Variants of a minibinder against a Rhodobacterales HPt domain-containing protein

Target, an HPt domain-containing protein from Rhodobacterales: MFDLTNDTMTSIRAFMATHSEAVQNAAYLLGGQPALRKAQSLLDEIASALVLTRHLTAQLLNLHALLSLQNAHCDDTIEAACFANLDPASPIVEEICVLCDELECELLKLEDTELSTALSFRLAA

Starting design, a 68-residue minibinder: SVIFSDAQVREFVRRQLDYLRPYLTEEELRILESDEASLETQLRVYETNEELAKRSTFVINYLRITVN

The predicted pose of the binder on its target:
């Protein structure tokens, strides 16, 4: 069992609180109602978390995968259908791109070896 | 099926350049602003510039879906 410092949890908690509405909007646009529900649960749980649990780690990685379009490659998914409906010229798409980059930066700051390794491995692919 | 015109995708690529310029060489910028360069060539710029790639995960995946 490991424990993250207050600085580590403070940074990711502040990021999620600051971008709560943007995260929810992006999740809905990219993954529909199911993704929105998962994002809302993550936002609630991380707001009160004292430590980064394995459950929260999985939820953060899943949110990053959604925001970075990793799930949109697969036919017959909600994510693929949502991607097909995006207007690439829309300002909301640029906002999602920036949100994804900022979340990725926050996740890479975490000293949790499992989370950082999983994220770095996906980025190298 | 996905129905994005070349013009829509190229506009998306150009809009991202506003915040990526500090990480681009002049040649890379020329390629990314070009109407003559293929989207595959533009994707390769994102994939081969390390400073750009780590700031462009969304853009890279967007282009990968679009060019395939």
């Amino acid at each position: 069992m490991f424990d993250l410092t207050n600085d580590t949890m403070t940074s990711i908690r502040a990021f999620m609180a600051t971008h709560s509405e943007a995260v929810q909007n992006a999740a809905y646009l990219l993954g529909g109602q199911p993704a929105l529900r998962k994002a809302q649960s993550l936002l609630d749980e991380i707001a009160s978390a004292l430590v980064l649990t394995r459950h929260l780690t999985a939820q953060l990685l899943n949110l990053h995968a959604l925001l970075s379009l990793q799930n949109a490659h697969c036919d017959d998914t909600i994510e693929a259908a949502c991607f097909a409906n995006l207007d690439p010229a829309s300002p909301i798409v640029e906002e999602i791109c920036v949100l994804c980059d900022e979340l990725e930066c926050e996740l890479l700051k975490l000293e949790d070896t499992e989370l950082s390794t999983a994220l770095s491995f996906r980025l190298a692919a | 099926s996905v129905i994005f015109s070349d013009a829509q995708v190229r506009e998306f690529v150009r809009r991202q350049l506003d915040y990526l310029r500090p990480y681009l060489t002049e040649e890379e910028l020329r390629i990314l602003e070009s109407d003559e360069a293929s989207l595959e060539t533009q994707l390769r710029v994102y994939e081969t510039n390390e400073e750009l790639a780590k700031r462009s995960t969304f853009v890279i995946n967007y282009l990968r879906i679009t060019v395939n």

The site on the target combines nonpolar residues, including Leu69, Phe83, Pro88, Val93 and Cys97, with the acidic Glu94, Asp101 and Glu104. The binder meets it with its opening loop and its first and fifth helices. All structures and binding outcomes here are computed predictions, not measurements. Each variant is built on the running best, initially the starting design, and edited positions always belong to the binder.

Once phenylalanine 58 is changed to isoleucine, the predicted interaction is undermined. Phe58, in the fifth helix, sits among target Leu69, Val93, Ile96, Cys97 and Cys100. The variant cannot be placed reliably, but the smaller isoleucine probably underfills this hydrophobic patch.

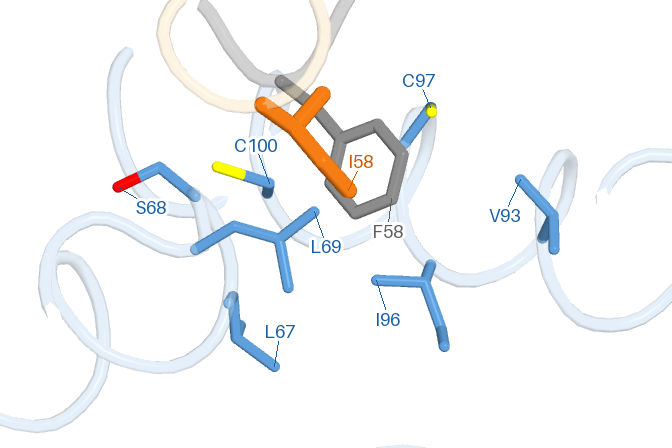
Phenylalanine 58 (gray) to isoleucine (orange), with target residues in blue, including Leu69, Val93 and Ile96. Dashes in these pictures mark polar contacts in a single prediction; only those that persist from model to model count as bonds in the text.

With threonine 57 to tyrosine, predicted affinity falls. Thr57, also in the fifth helix, hydrogen-bonds to target Glu104 and touches Leu123. No dependable pose emerges with tyrosine, whose rigid ring may not fit here.

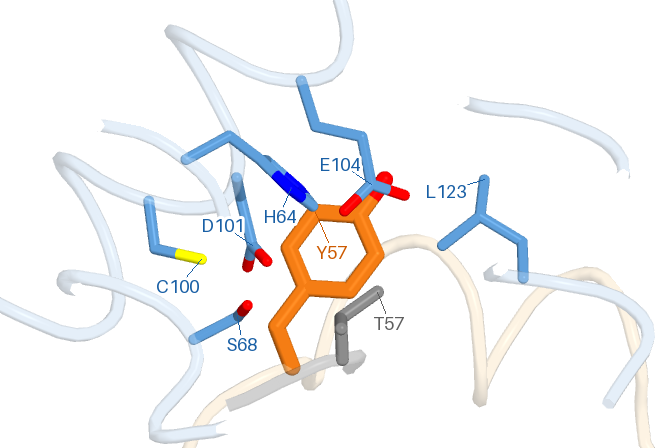
Threonine 57 to tyrosine, overlaid on the earlier pose, near target Glu104 and Leu123.

Phenylalanine 12 to glutamate is predicted to be affinity-lowering. Phe12 reaches from the first helix to target Pro88 and Val93. The variant's placement is uncertain, but a carboxylate likely suits neither this nonpolar surface nor the target's nearby Glu94.

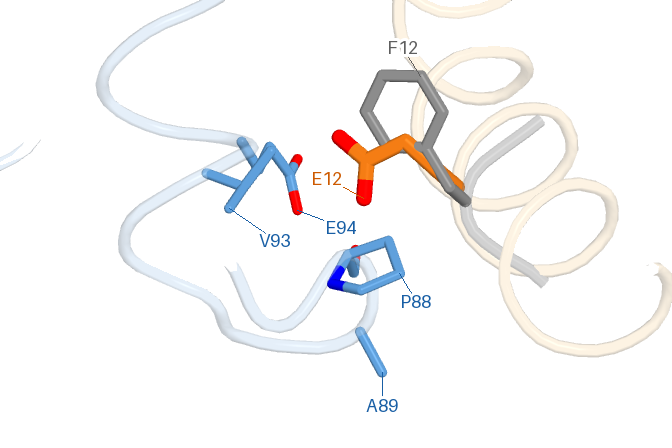
Phenylalanine 12 to glutamate, overlaid on the earlier pose, near target Pro88, Val93 and Glu94.

Tyrosine 62 to asparagine is a large loss for predicted binding. In the fifth helix, Tyr62 lies against target Leu69, Phe83 and Pro88. Short, polar asparagine presumably cannot span them, and the variant has no well-defined pose.

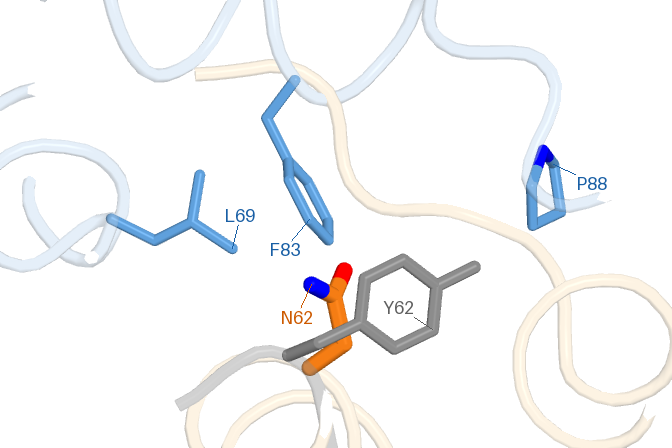
Tyrosine 62 to asparagine, overlaid on the earlier pose, near target Leu69, Phe83 and Pro88.

Applied to the running best, phenylalanine 12 to valine disfavors modelled binding. Valine is nonpolar, yet this variant also lacks a reliable pose, suggesting that covering target Pro88 and Val93 takes size as well as hydrophobicity.

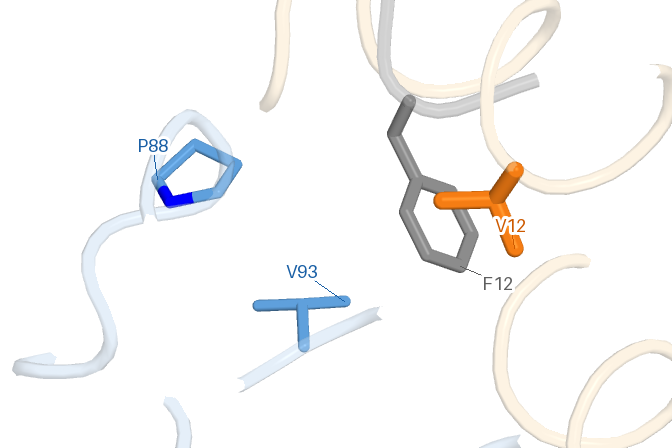
Phenylalanine 12 to valine, beside target Pro88 and Val93.

Valine 2 to lysine yields a binder predicted to be tighter, which becomes the running best. Neither residue at this loop position touches the target consistently. Elsewhere, binder Ile3 gains contact with target Phe83, and binder Phe12 with target Cys97. Lysine may suit an exposed position better, but any benefit appears indirect.

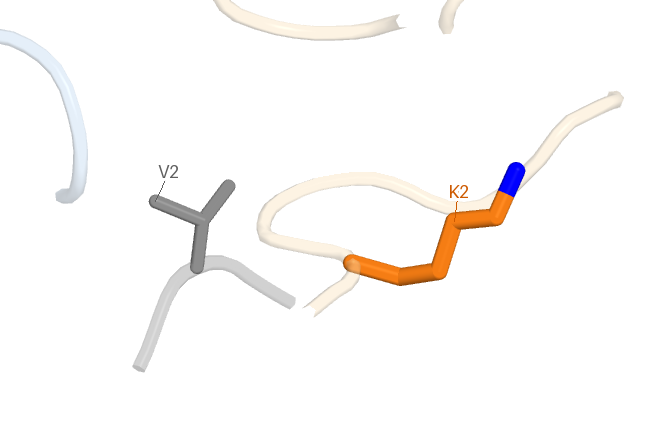
Valine 2 to lysine, with the old binder overlaid on the new pose and no target residue near enough to draw.

Once isoleucine 65 becomes phenylalanine, the computed interaction weakens. Both side chains reach from the fifth helix to target Ala72, His73 and Phe83, so the contacts do not explain the loss.

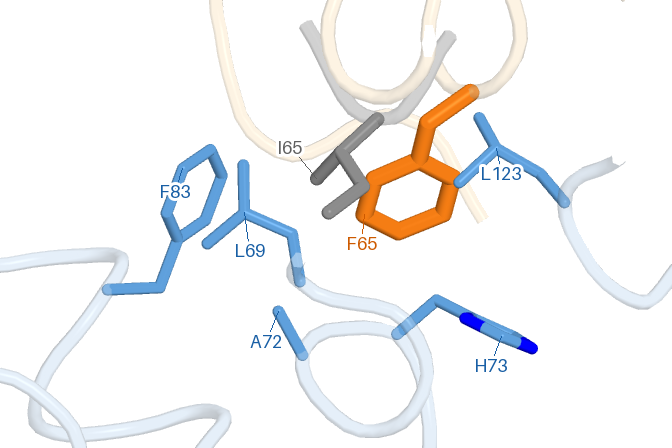
Isoleucine 65 to phenylalanine, beside target Ala72, His73 and Phe83.

With glutamine 16 to phenylalanine, expected affinity falls. Gln16, in the first helix, only grazes target Glu94 and Cys97. The new ring presses against both, and binder Arg15 gains a hydrogen bond to the backbone of target Pro88. However, binder Phe12 loses target Cys97, so the two rings may compete for that surface.

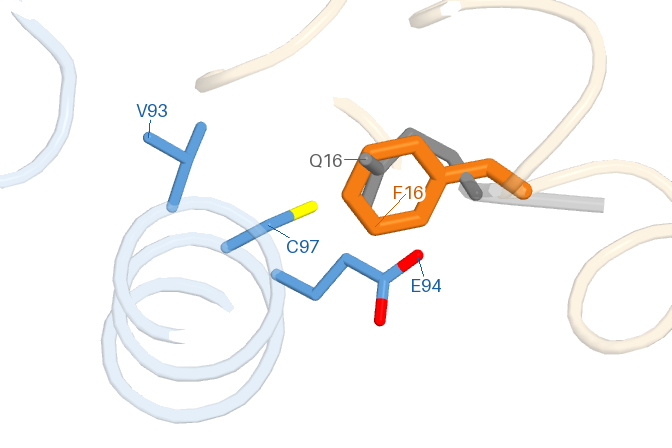
Glutamine 16 to phenylalanine, beside target Val93, Glu94 and Cys97.

Isoleucine 65 to arginine is modelled as affinity-lowering. Arginine keeps target His73 and Phe83 but loses Ala72. Together with the phenylalanine result, this suggests a preference for a compact aliphatic side chain.

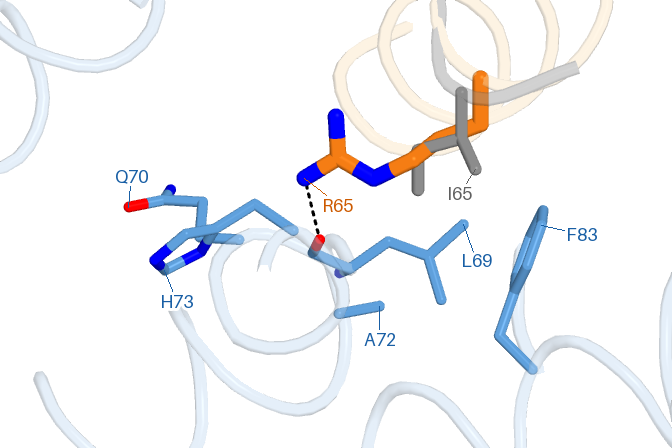
Isoleucine 65 to arginine, beside target Ala72, His73 and Phe83.

Arginine 55 to tyrosine is a loss for predicted binding. Arg55, in the fourth helix, makes only glancing contact with target Asp101, and the variant cannot be placed with confidence. Opposite charges attract without close packing, so removing the positive charge may be the cost.

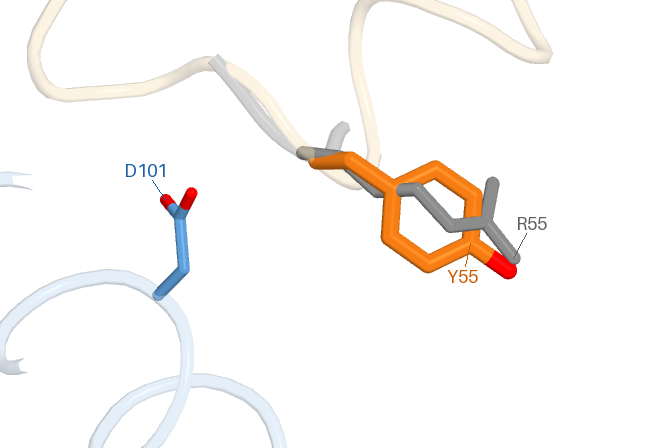
Arginine 55 to tyrosine, beside target Asp101.

Applied to the running best, threonine 57 to serine strongly favors predicted binding and is carried forward. Serine keeps the hydrogen bond to target Glu104 while giving up threonine's contact with target Ser68, and binder Phe58 now also reaches target Leu30. Removing threonine's branch next to the backbone may let the helix settle better.

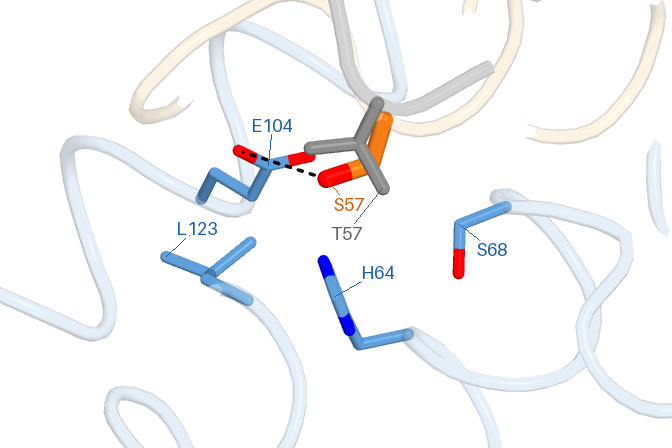
Threonine 57 to serine, beside target Ser68 and Glu104.

Tyrosine 62 to phenylalanine yields a tighter binder in the prediction and joins the running best. The ring still meets target Leu69, Phe83 and Pro88. The contacts alone show no reason for the gain, but dropping the hydroxyl plausibly avoids burying a polar group among nonpolar neighbors.

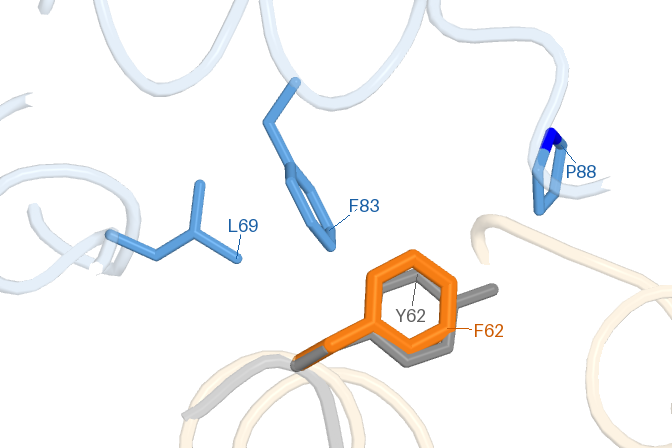
Tyrosine 62 to phenylalanine, beside target Leu69, Phe83 and Pro88.

Once serine 57 is changed to leucine, the predicted interaction is about the same as in the running best, which keeps serine. Leucine trades the hydrogen bond to target Glu104 for packing against target Ser68, Arg122 and Leu123, which may compensate. Like serine, it has neither threonine's branch next to the backbone nor tyrosine's ring.

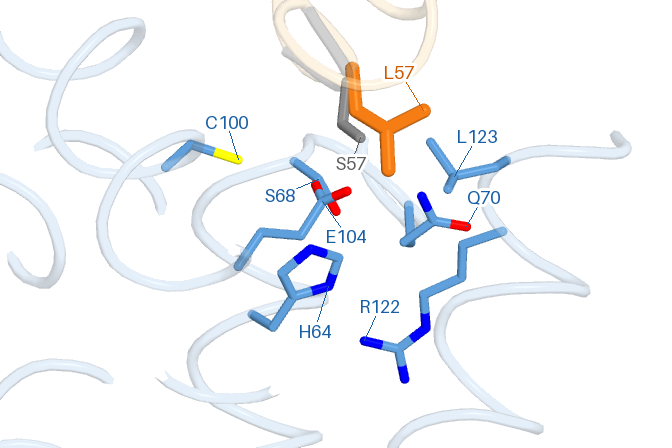
Serine 57 to leucine, beside target Ser68, Glu104, Arg122 and Leu123.

With phenylalanine 12 to valine, now on the updated running best, computed affinity falls. Valine touches target Pro88 and Val93 but falls short of Cys97. Binder Phe4 and Glu11 also lose target Ala84 and Ala89, respectively. New contacts, including a hydrogen bond from binder Tyr19 to target Asp101, apparently do not make up the difference.

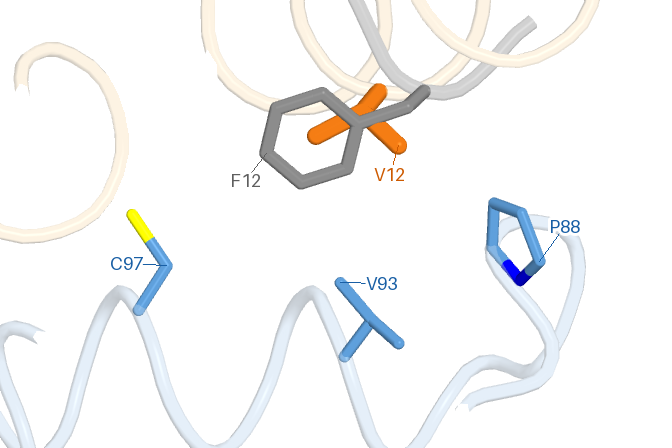
Phenylalanine 12 to valine, beside target Pro88, Val93 and Cys97.

Phenylalanine 12 to tyrosine is predicted to be sharply affinity-lowering. Tyrosine retains target Pro88 but loses Val93 and Cys97, and binder Phe4, Glu11 and Gln16 shed contacts too. The hydroxyl probably cannot be accommodated on this nonpolar surface and displaces the ring.

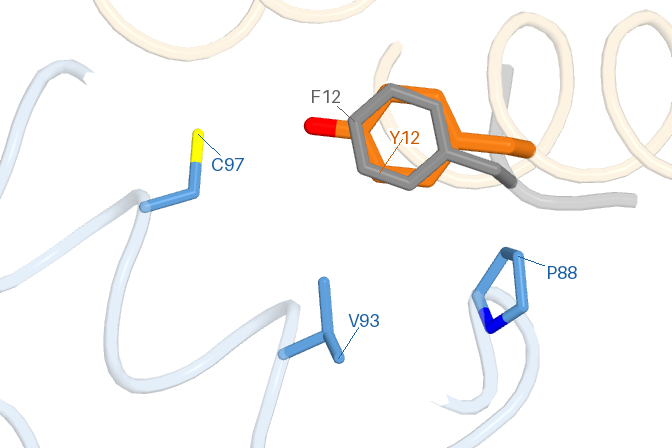
Phenylalanine 12 to tyrosine, beside target Pro88, Val93 and Cys97.

Tyrosine 19 to phenylalanine is a loss for modelled binding. Tyr19, in the first helix, rests on target Cys97 and Val98, whereas phenylalanine merely brushes target Glu94. Binder Phe12 also loses target Pro88. The hydroxyl may help orient the ring near the target's acidic residues, although it shows no hydrogen bond to them in the running best.

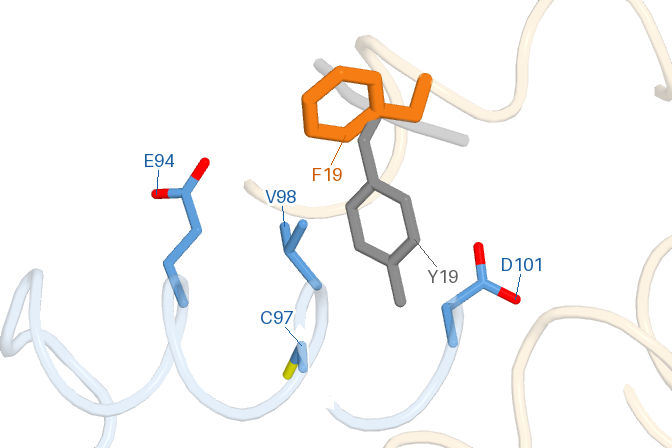
Tyrosine 19 to phenylalanine, beside target Glu94, Cys97, Val98 and Asp101.

Applied to the running best, phenylalanine 62 to glycine strongly disfavors predicted binding. The ring that covers target Leu69, Phe83 and Pro88 is gone, and no reliable pose remains. Glycine may also destabilize the fifth helix.

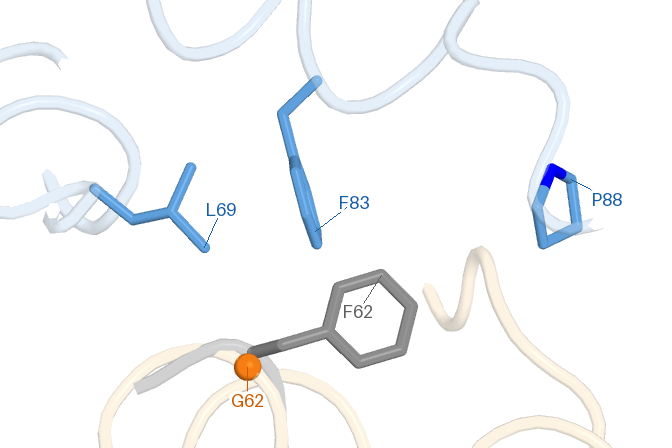
Phenylalanine 62 to glycine, beside target Leu69, Phe83 and Pro88.

Valine 59 to proline and phenylalanine 62 to alanine together yield a binder predicted to be far looser. Val59 only skims target Cys97, but proline could distort the fifth helix, while alanine removes the ring facing target Leu69, Phe83 and Pro88. The pose is uncertain, and the two effects cannot be separated.

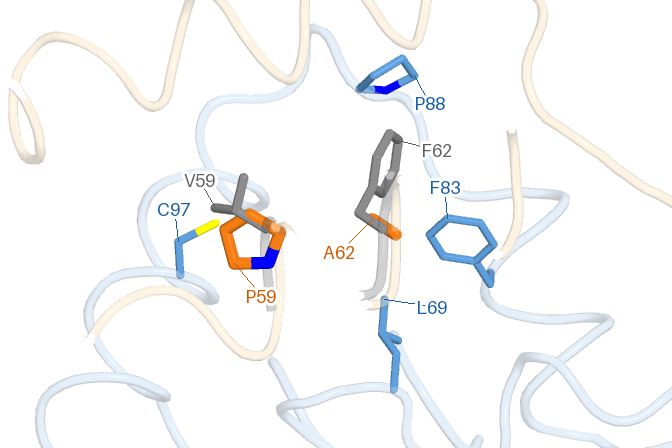
Valine 59 to proline and phenylalanine 62 to alanine, beside target Leu69, Phe83, Pro88 and Cys97.

Once isoleucine 3 to tyrosine and threonine 66 to isoleucine are made, the predicted interaction is strengthened, and both edits are kept. Position 3, in the opening loop, still contacts target Phe83 and Ala84, and position 66, in the fifth helix, still contacts target Phe83. Binder Gln8 and Asp18 gain packing with target Pro88 and Glu94, respectively. Binder Arg15 shifts its packing from target Ala89 to Pro91, and binder Phe4 loses target Ala84. An added ring and a more hydrophobic helix residue may enclose target Phe83 better, but neither edit can be credited alone.

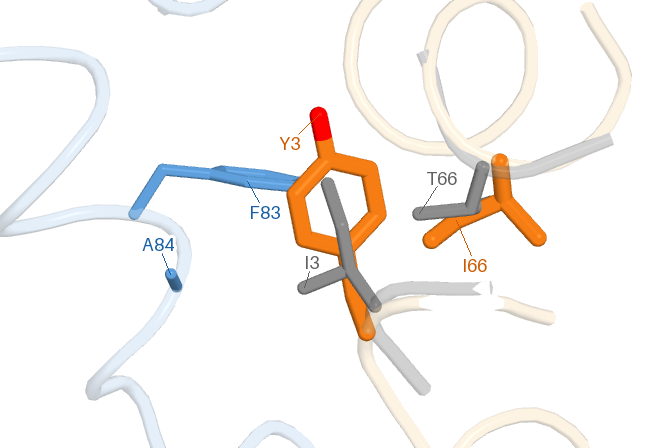
Isoleucine 3 to tyrosine and threonine 66 to isoleucine, beside target Phe83 and Ala84.

The overall best design carries Lys2, Tyr3, Ser57, Phe62 and Ile66. It is predicted to bind far better than the start, with a confidently modelled interface.

Its sequence: SKYFSDAQVREFVRRQLDYLRPYLTEEELRILESDEASLETQLRVYETNEELAKRSSFVINFLRIIVN

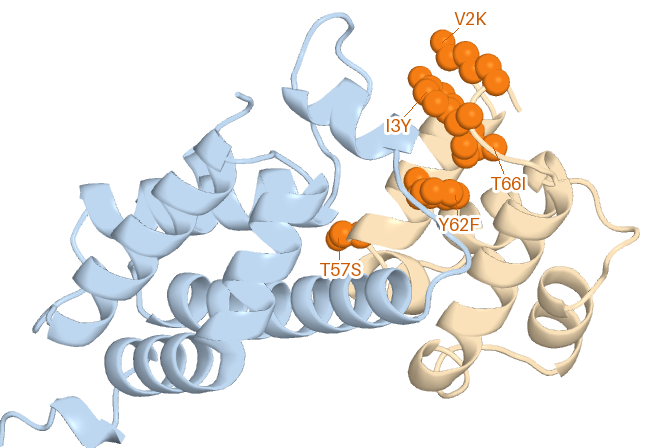
The final complex, with the target pale blue, the binder pale orange and side chains that differ from the start as orange spheres.

For this target, the predictions favor an interface built on binder phenylalanines at 12, 58 and 62, covering the nonpolar surface around target Leu69, Phe83, Pro88, Val93 and Cys97. Around target Phe83, they favor a compact binder Ile65 and the pairing of Tyr3 with Ile66. Toward the target's acidic residues, they favor binder Tyr19, Arg55 and, at 57, either a hydrogen-bonding serine or a packing leucine. Away from the interface, lysine is preferred to valine at binder position 2.

The predictions argue against smaller side chains at binder positions 12, 58 and 62, a ring hydroxyl at 12 or 62, and loss of the hydroxyl at 19. They also disfavor threonine at 57, arginine at 65, and the aromatic replacements tried at 16, 55, 57 and 65.